Point changes in a nanobody modelled against a Pontibacter DSBA-like protein

The starting design is a nanobody (VHH) that sits against a helix and neighbouring strands of its target, a DSBA-like thioredoxin domain-containing protein from Pontibacter. All complexes described here are computed models, and every binding outcome is a prediction drawn from them, not a measurement.

Target sequence: MENKKHDLLDVIHLIYVMDPMCSWCYGFAPVIKQLVAENEDKMQFKLVMGGLRPGTENPLEEQMKEGIKQHWQDVEKITEQPFDYDFFDRDDFVYDTEPACRAVVTVRYLKPEQELKMAEAVQSAFYAKNNDVTRPEVLASIATSLGLEEEEFLEKFNSEEMQEKTKQDFTIARHLQATAFPSLYLLNGTSIHLINRGYRPYDGMKAHLERVLRELAPDQNPLGD

Starting nanobody: QLQLVESGGGLVQPGGSLRLSCEASGFTVSSYSTGWYRQAPGKQRELVAFIYRGGSIEYADSVKGRFTISRDNAKNTVYLQMNSLRPEDTAIYYCAAISLSPRDFGVYWGKGTPVTVSS

Co-folded model of the target and the binder:
């Protein structure tokens, strides 16, 4: 038995399941940033790649573009995040979300303090700047802007290890039943508690977080009072 | 070290049955969410059947009614009974254990056991 440092009451984790190429996750970026900042002295943060549509090989068809465009418009209306709609002029774009996820996982392993910033930078590159974040050279350029070395990033990114680690994230996301992104959970020891599936503005998400914390009451009172 | 060793795969005709076994060492199966995934050539690894740490069971829609997962805690083993096998069940079957512990957050995989359903 370890000292009280290993007591389950000492450590709570906020689990964020997302995909950098999910528009509602891009809309959620300011919300999660604020929640993490406000709670960094109370709980740890864990990012999990969800895998919206990993390994897709067929280019977007026009009816899919219409659906995606509607999602972007809804996100912009609610969140005021900037979007570059010239994306929809791309021909033959293959909306494979695995490479962007693997880039975030690669940064987790090379420079973990930059993991969330990598996810944010990939989202901004894709949505606000119309960069093709399915391409390794684009992802490497983003990683370099965060202080990673380009050759080291690409070697790791292309490794079988990072492909397997990324699939592990997808497996965990399905195990958590994250059927929509963004999804937020509270981990207390080995107990996992749903905060919310899907987008919520900051005030609503904070209220849900506080509700879950109250439900942890006597057996899971991490802060006492 | 956590280890998962699968056995029981092989070649079987359509409509046949196989029983897969996954023996765990280095941990107690009832303390983890454990179960089975499969991967056909050129496909993504997909859930087949899983026993959550709390005891609830999940099946992929494609195998419901044909496959049964079970656990023997005394032998530290998870089983997959596969009945009414079809050619589309052909894959490498992997045992998995999922940890949500902050210090051990991840998935542990066995090496897989191949299953081929062919006439």
């Amino acid at each position: 038995m370890e000292n009280k440092k290993h007591d389950l009451l000492d450590v709570i984790h906020l689990i964020y399941v997302m995909d950098p190429m999910c528009s509602w996750c891009y809309g959620f970026a300011p919300v999660i940033k604020q929640l993490v900042a406000e709670n960094e002295d109370k709980m740890q943060f864990k990012l999990v790649m969800g895998g919206l549509r990993p390994g897709t090989e067929n280019p977007l068809e026009e009816q899919m573009k219409e659906g995606i465009k509607q999602h972007w418009q809804d996100v912009e209306k609610i969140t005021e995040q900037p979007f570059d709609y010239d994306f929809f002029d791309r021909d033959d774009f293959v909306y494979d979300t695995e490479p962007a996820c693997r880039a975030v996982v690669t940064v987790r392993y090379l420079k973990p303090e930059q993991e969330l910033k990598m996810a944010e930078a990939v989202q901004s590159a894709f949505y606000a700047k119309n960069n093709d974040v399915t391409r390794p050279e684009v992802l490497a350029s983003i990683a370099t802007s965060l202080g990673l070395e380009e050759e080291e990033f690409l070697e790791k990114f292309n490794s079988e290890e990072m492909q397997e680690k990324t699939k592990q994230d997808f497996t965990i996301a399905r195990h958590l039943q994250a059927t929509a992104f963004p999804s937020l959970y509270l981990l207390n020891g080995t107990s996992i508690h749903l905060i919310n599936r899907g987008y919520r503005p900051y005030d609503g998400m904070k209220a849900h977080l506080e509700r879950v914390l109250r439900e942890l009451a006597p057996d899971q009172n991490p802060l006492g009072d | 070290q956590l280890q998962l060793v699968e056995s029981g795969g092989g070649l079987v005709q359509p409509g046949g049955s196989l029983r897969l076994s996954c023996e765990a060492s280095g941990f107690t199966v009832s303390s983890y969410s454990t179960g089975w995934y499969r991967q056909a050539p050129g496909k993504q690894r997909e859930l087949v059947a899983f026993i959550y740490r709390g005891g609830s069971i999940e099946y992929a829609d494609s195998v419901k009614g044909r496959f049964t997962i079970s656990r023997d805690n005394a032998k530290n083993t998870v089983y997959l009974q596969m009945n009414s096998l079809r050619p589309e069940d052909t894959a490498i079957y992997y045992c998995a254990a999922i940890s949500l512990s902050p210090r051990d957050f991840g998935v542990y995989w066995g090496k897989g056991t191949p299953v081929t359903v062919s006439s």

Residues are numbered sequentially along each chain, not by an antibody scheme. On the target helix, H175 is surrounded by binder F50 and Y52 of CDR2 and I98 of CDR3, and forms a hydrogen bond with S33 of CDR1. Binder V107 lies against target Q168, T171 and I172, and the framework residues Y37 and W109 also meet T171. CDR3 extends over the strands, placing L100 on target L187 and I192, P102 on target H13, and F105 between target K46, V48 and the helical I172. Binder R53 and Q44 form hydrogen bonds to the target backbone at T190 and P54, respectively.

Each mutant is made from and compared with the reference, the best design so far, which is initially the starting design.

(1) I98L with R103Y, both in CDR3, is predicted to be deleterious. In the reference, I98 rests on target H175, while R103 only grazes target H6. The mutant cannot be placed on the target with confidence, so its contacts are unknown, and the effects of the two changes cannot be separated. Neither is kept.

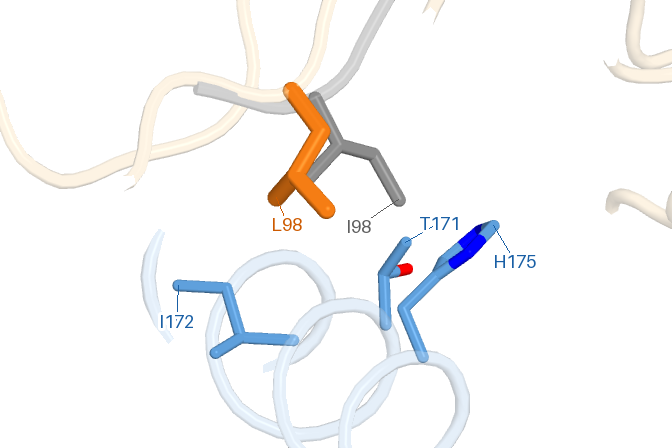
Binder change I98L beside target T171, I172 and H175, with the old side chain in gray, the new one in orange and target residues in blue. Each close-up shows one of several predicted models, with close polar atoms joined by dashes; the description keeps to bonds found in a majority of the models.

(2) With I98L alone, the modelled interaction gets weaker. Again no reliable pose emerges, so this change is harmful without R103Y. Leucine matches isoleucine in size and is similarly hydrophobic, but branches one carbon further from the backbone, which suggests that exact shape matters next to target H175. The starting design remains the reference.

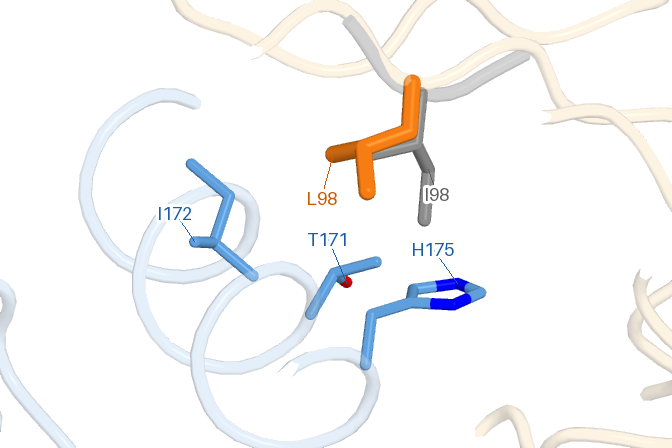
Binder change I98L, with target T171, I172 and H175.

(3) Combining I98S and V107Y in CDR3 makes the modelled interaction far weaker. Both original residues lie on the target helix, I98 at H175 and V107 at Q168, T171 and I172, and the mutant has no dependable placement. Serine removes most of a hydrophobic side chain, and tyrosine may be too large for the space valine fills. Either could be responsible, and both are discarded.

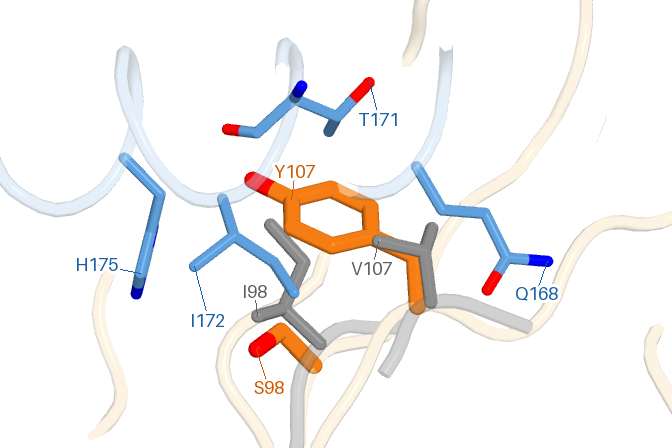
Binder changes V107Y and I98S laid onto the reference pose, with target Q168, T171, I172 and H175.

(4) P102V, in CDR3, is predicted to be beneficial. Proline touches only target H13, whereas valine also reaches L187, N188 and G189 and forms a backbone-to-backbone hydrogen bond with G189. Replacing proline frees the main chain and restores its amide hydrogen, which plausibly allows this pairing. Elsewhere, binder Y37 replaces S33 as a hydrogen-bond partner of target H175, binder L100 comes against H175, and binder R45 gains a salt bridge with target E164. This mutant becomes the reference.

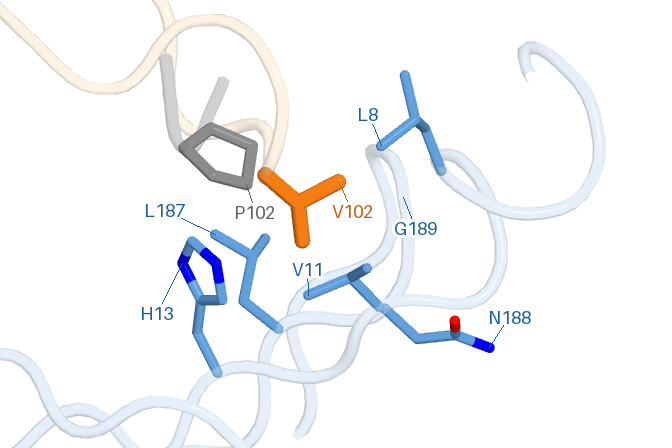
Binder change P102V, with target H13, L187, N188 and G189.

(5) Y52M in CDR2 together with S101W in CDR3 weakens the modelled interaction. Methionine still lies on target H175, and tryptophan adds target G189 to the T190 contact that serine makes. However, binder V102 loses both its packing and its backbone hydrogen bond with G189. Binder Y37 also loses its bond to H175, which binder S33 now touches. The bulky indole may displace its neighbour from the target loop, although Y52M could also contribute. The reference is unchanged.

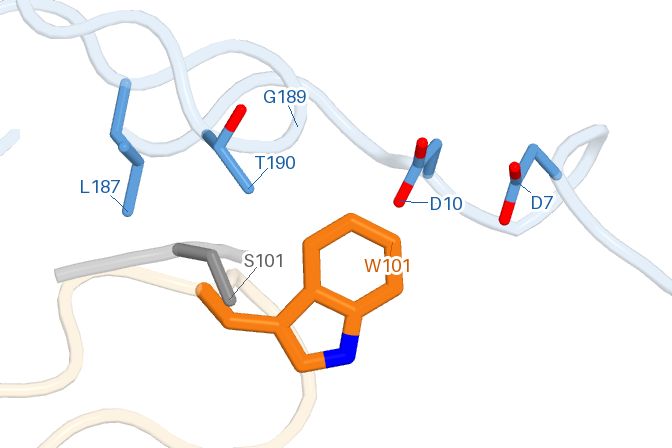
Binder change S101W, with target D7, D10, L187, G189 and T190.

(6) The pair I98V and V107W is predicted to be strongly deleterious. No trustworthy pose shows what becomes of the reference contacts with target H175, Q168, T171 and I172. As in mutant 3, a smaller residue at 98 accompanies a large aromatic at 107. Lost packing, crowding against the helix or both could explain the result, and the pair is dropped.

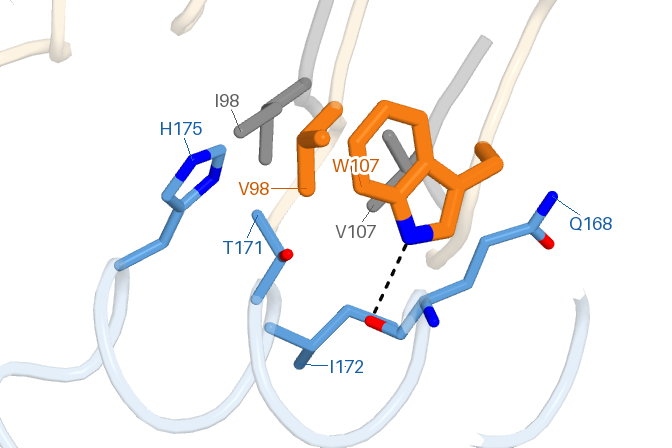
Binder changes V107W and I98V, with target Q168, T171, I172 and H175.

(7) E58D, in CDR2, gives a weaker modelled interaction. Glutamate forms a salt bridge with target R174, while aspartate makes no persistent contact with the target. The charge is the same, so the side chain, shorter by one methylene, probably lacks the reach. The bond between binder Y37 and target H175 is also lost, although binder V102 gains contact with target V11. E58 is retained.

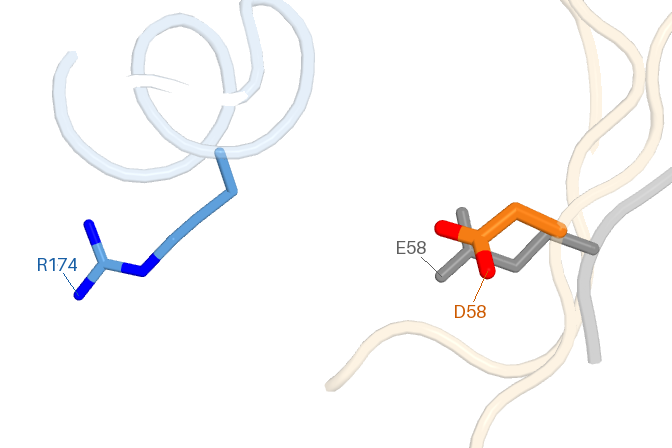
Binder change E58D, with target R174.

(8) With F50R in CDR2 and F105R in CDR3, the modelled interaction gets much weaker. In the reference, F50 lies against target H175, and F105 occupies a largely hydrophobic patch formed by target I15, K46, V48, I172 and L187. The mutant's position on the target is uncertain. Burying a charge at either site is likely to be costly, especially near target K46 or R174, but the share of each change is unknown. Both phenylalanines stay.

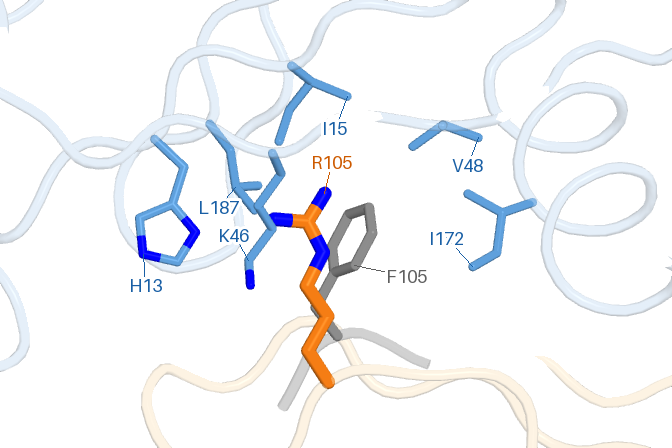
Binder change F105R laid onto the reference pose, with target I15, K46, V48, I172 and L187.

(9) S101I is predicted to be neutral. Isoleucine touches target T190 as serine does, and its extra hydrophobic surface finds no new partner. The salt bridge from binder R45 to target E164 disappears, as does the packing of binder Y37 on target T171 and of binder L100 on target H175, so these contacts may contribute little. The change is not carried forward.

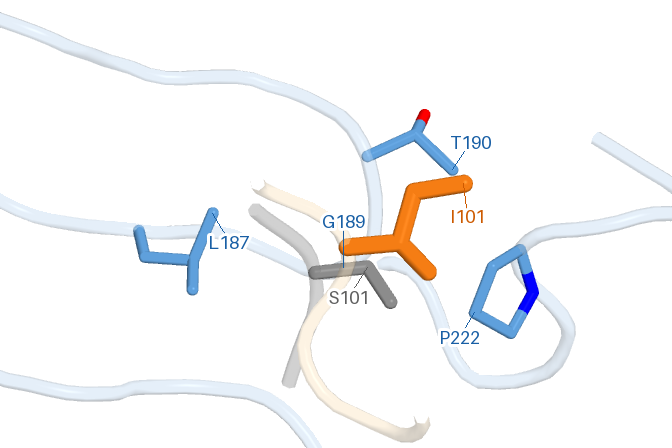
Binder change S101I, with target L187, G189 and T190.

(10) Making S101T and V102L together is predicted to be deleterious. T101 keeps the contact with target T190. L102 keeps everything valine has, including the backbone hydrogen bond with target G189, and adds target V11. The contacts therefore do not explain the decline. The reference remains the P102V design.

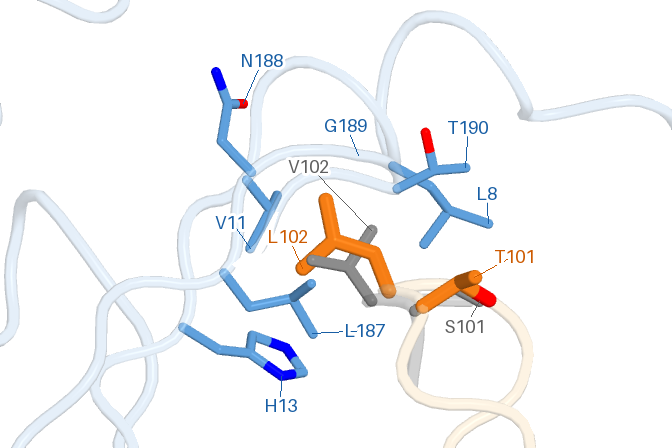
Binder changes V102L and S101T, with target V11, H13, L187, N188, G189 and T190.

(11) F50Y weakens the modelled interaction. Either ring lies against target H175, but with tyrosine the hydrogen bond from binder Y37 to that histidine is lost, while binder V102 picks up target V11. The added hydroxyl may disturb the close arrangement of side chains around H175. F50 is retained.

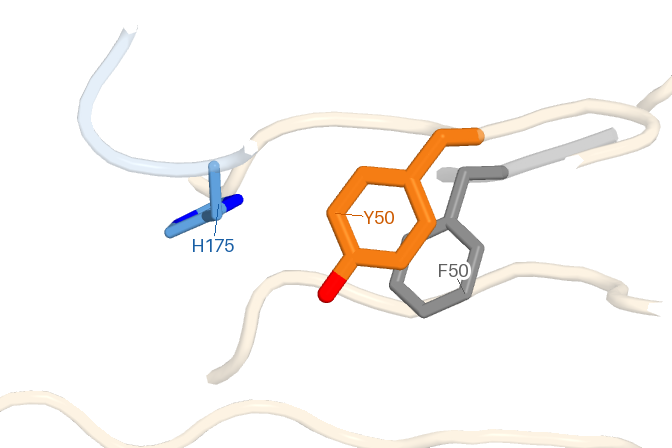
Binder change F50Y, with target H175.

(12) With S31T in CDR1 and F105W in CDR3, the modelled interaction gets stronger. Residue 31 has no lasting target contact before or after. Tryptophan meets the same target residues as phenylalanine, namely I15, K46, V48, I172 and L187, and its larger ring may fill this patch more completely, although neither change is tested alone. Binder V102 gains target V11, while binder Y37 leaves target T171 and binder R45 loses its salt bridge with target E164. Both changes join P102V in the new reference.

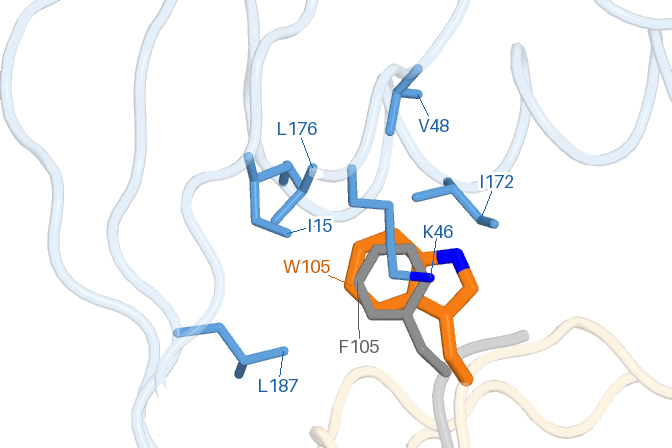
Binder change F105W, with target I15, K46, V48, I172 and L187.

(13) I98P combined with S101G is predicted to be severely deleterious. The original residues touch target H175 and T190, respectively, and no convincing pose is found for the mutant. Proline restricts the backbone and removes an amide hydrogen, whereas glycine adds flexibility, so either could alter the shape of CDR3. Neither is adopted.

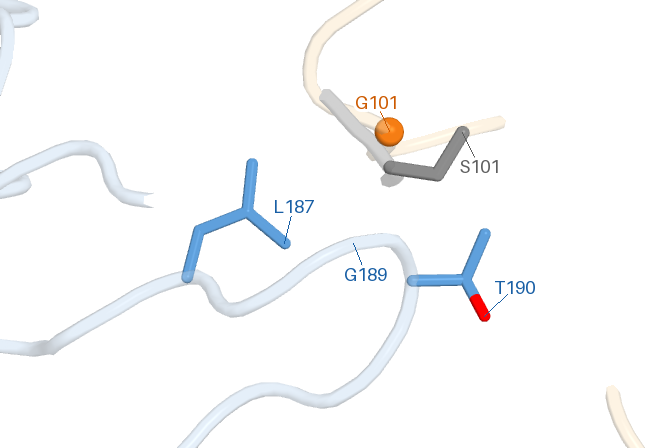
Binder change S101G, with target L187, G189 and T190.

(14) S101T paired with V102T is predicted to be beneficial. T101 stays on target T190, and T102 keeps valine's contacts with target V11, H13, L187 and G189, including the backbone hydrogen bond. The only difference is that binder W105 loses target V48, so the contacts do not account for the gain. Mutant 10 also carries S101T, which points to residue 102 as the distinguishing factor, although the backgrounds differ. Unlike leucine, threonine preserves valine's compact, beta-branched shape, and its hydroxyl may suit a partly polar site. This mutant becomes the reference.

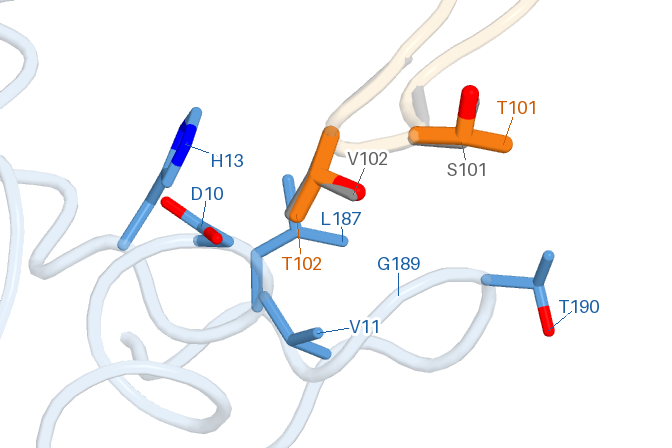
Binder changes V102T and S101T, with target V11, H13, L187, G189 and T190.

(15) Y52G makes the modelled interaction weaker. In the reference, the tyrosine both lies against target H175 and forms a hydrogen bond with it, while glycine, lacking a side chain, holds no stable contact. Binder Y37 also loses its bond to H175. New packing of binder Y37 and W109 on target T171 apparently does not make up for the less enclosed histidine. Y52 is retained.

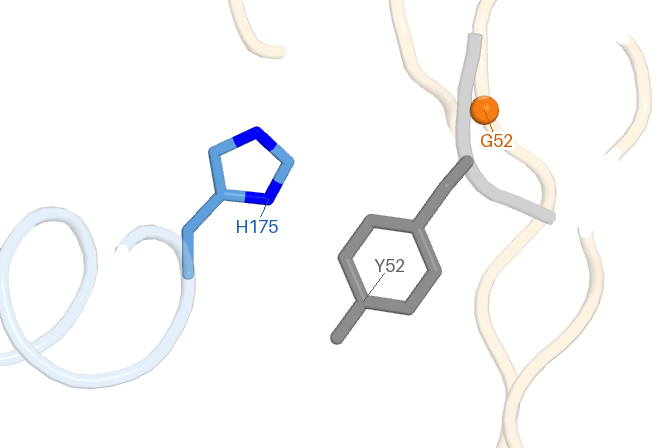
Binder change Y52G, with target H175.

The best design overall is mutant 14, which differs from the start by S31T, S101T, P102T and F105W. Its modelled interaction is far stronger than that of the starting design, and its interface is predicted with moderate confidence.

Final nanobody: QLQLVESGGGLVQPGGSLRLSCEASGFTVSTYSTGWYRQAPGKQRELVAFIYRGGSIEYADSVKGRFTISRDNAKNTVYLQMNSLRPEDTAIYYCAAISLTTRDWGVYWGKGTPVTVSS

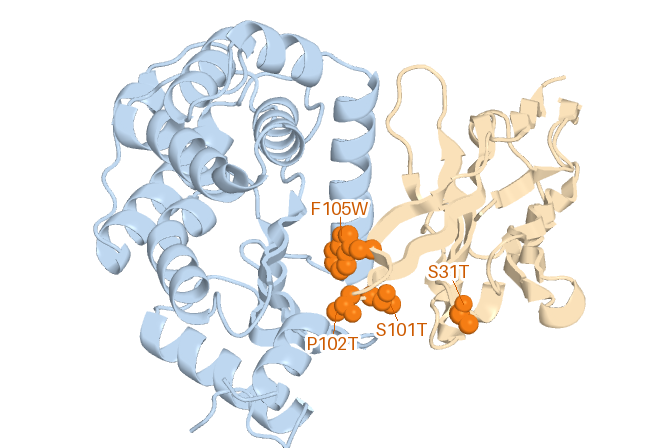
The whole final complex, with the target in pale blue, the binder in pale orange and the side chains that differ from the start as orange spheres.

On the target helix, the predictions favor a binder that encloses H175 with aromatic rings at 50 and 52, isoleucine at 98 and hydrogen bonds from Y37 and Y52. Every mutant seen to lose the Y37 bond is predicted to be weaker, although Y37 itself is never changed. Glutamate at binder position 58 reaches target R174, and a compact valine at 107 fits against target Q168, T171 and I172.

Across the target's strands and adjoining loop, the predictions favor a large aromatic at binder position 105, tryptophan in the best design, for the patch around target I15, I172 and L187. They also favor a small beta-branched residue at 102 whose backbone can pair with target G189. Binder R53 and L100 contact this region too, but are untested. Position 101 is more permissive, accepting serine, isoleucine or threonine beside target T190.

The changes to avoid include the seemingly conservative I98L, E58D and F50Y, as well as proline at 102 and removal of the side chain at 52. Large aromatics at 101 or 107, leucine at 102, arginine at 50 or 105, and proline at 98 with glycine at 101 also look unfavorable, though that evidence comes only from paired changes.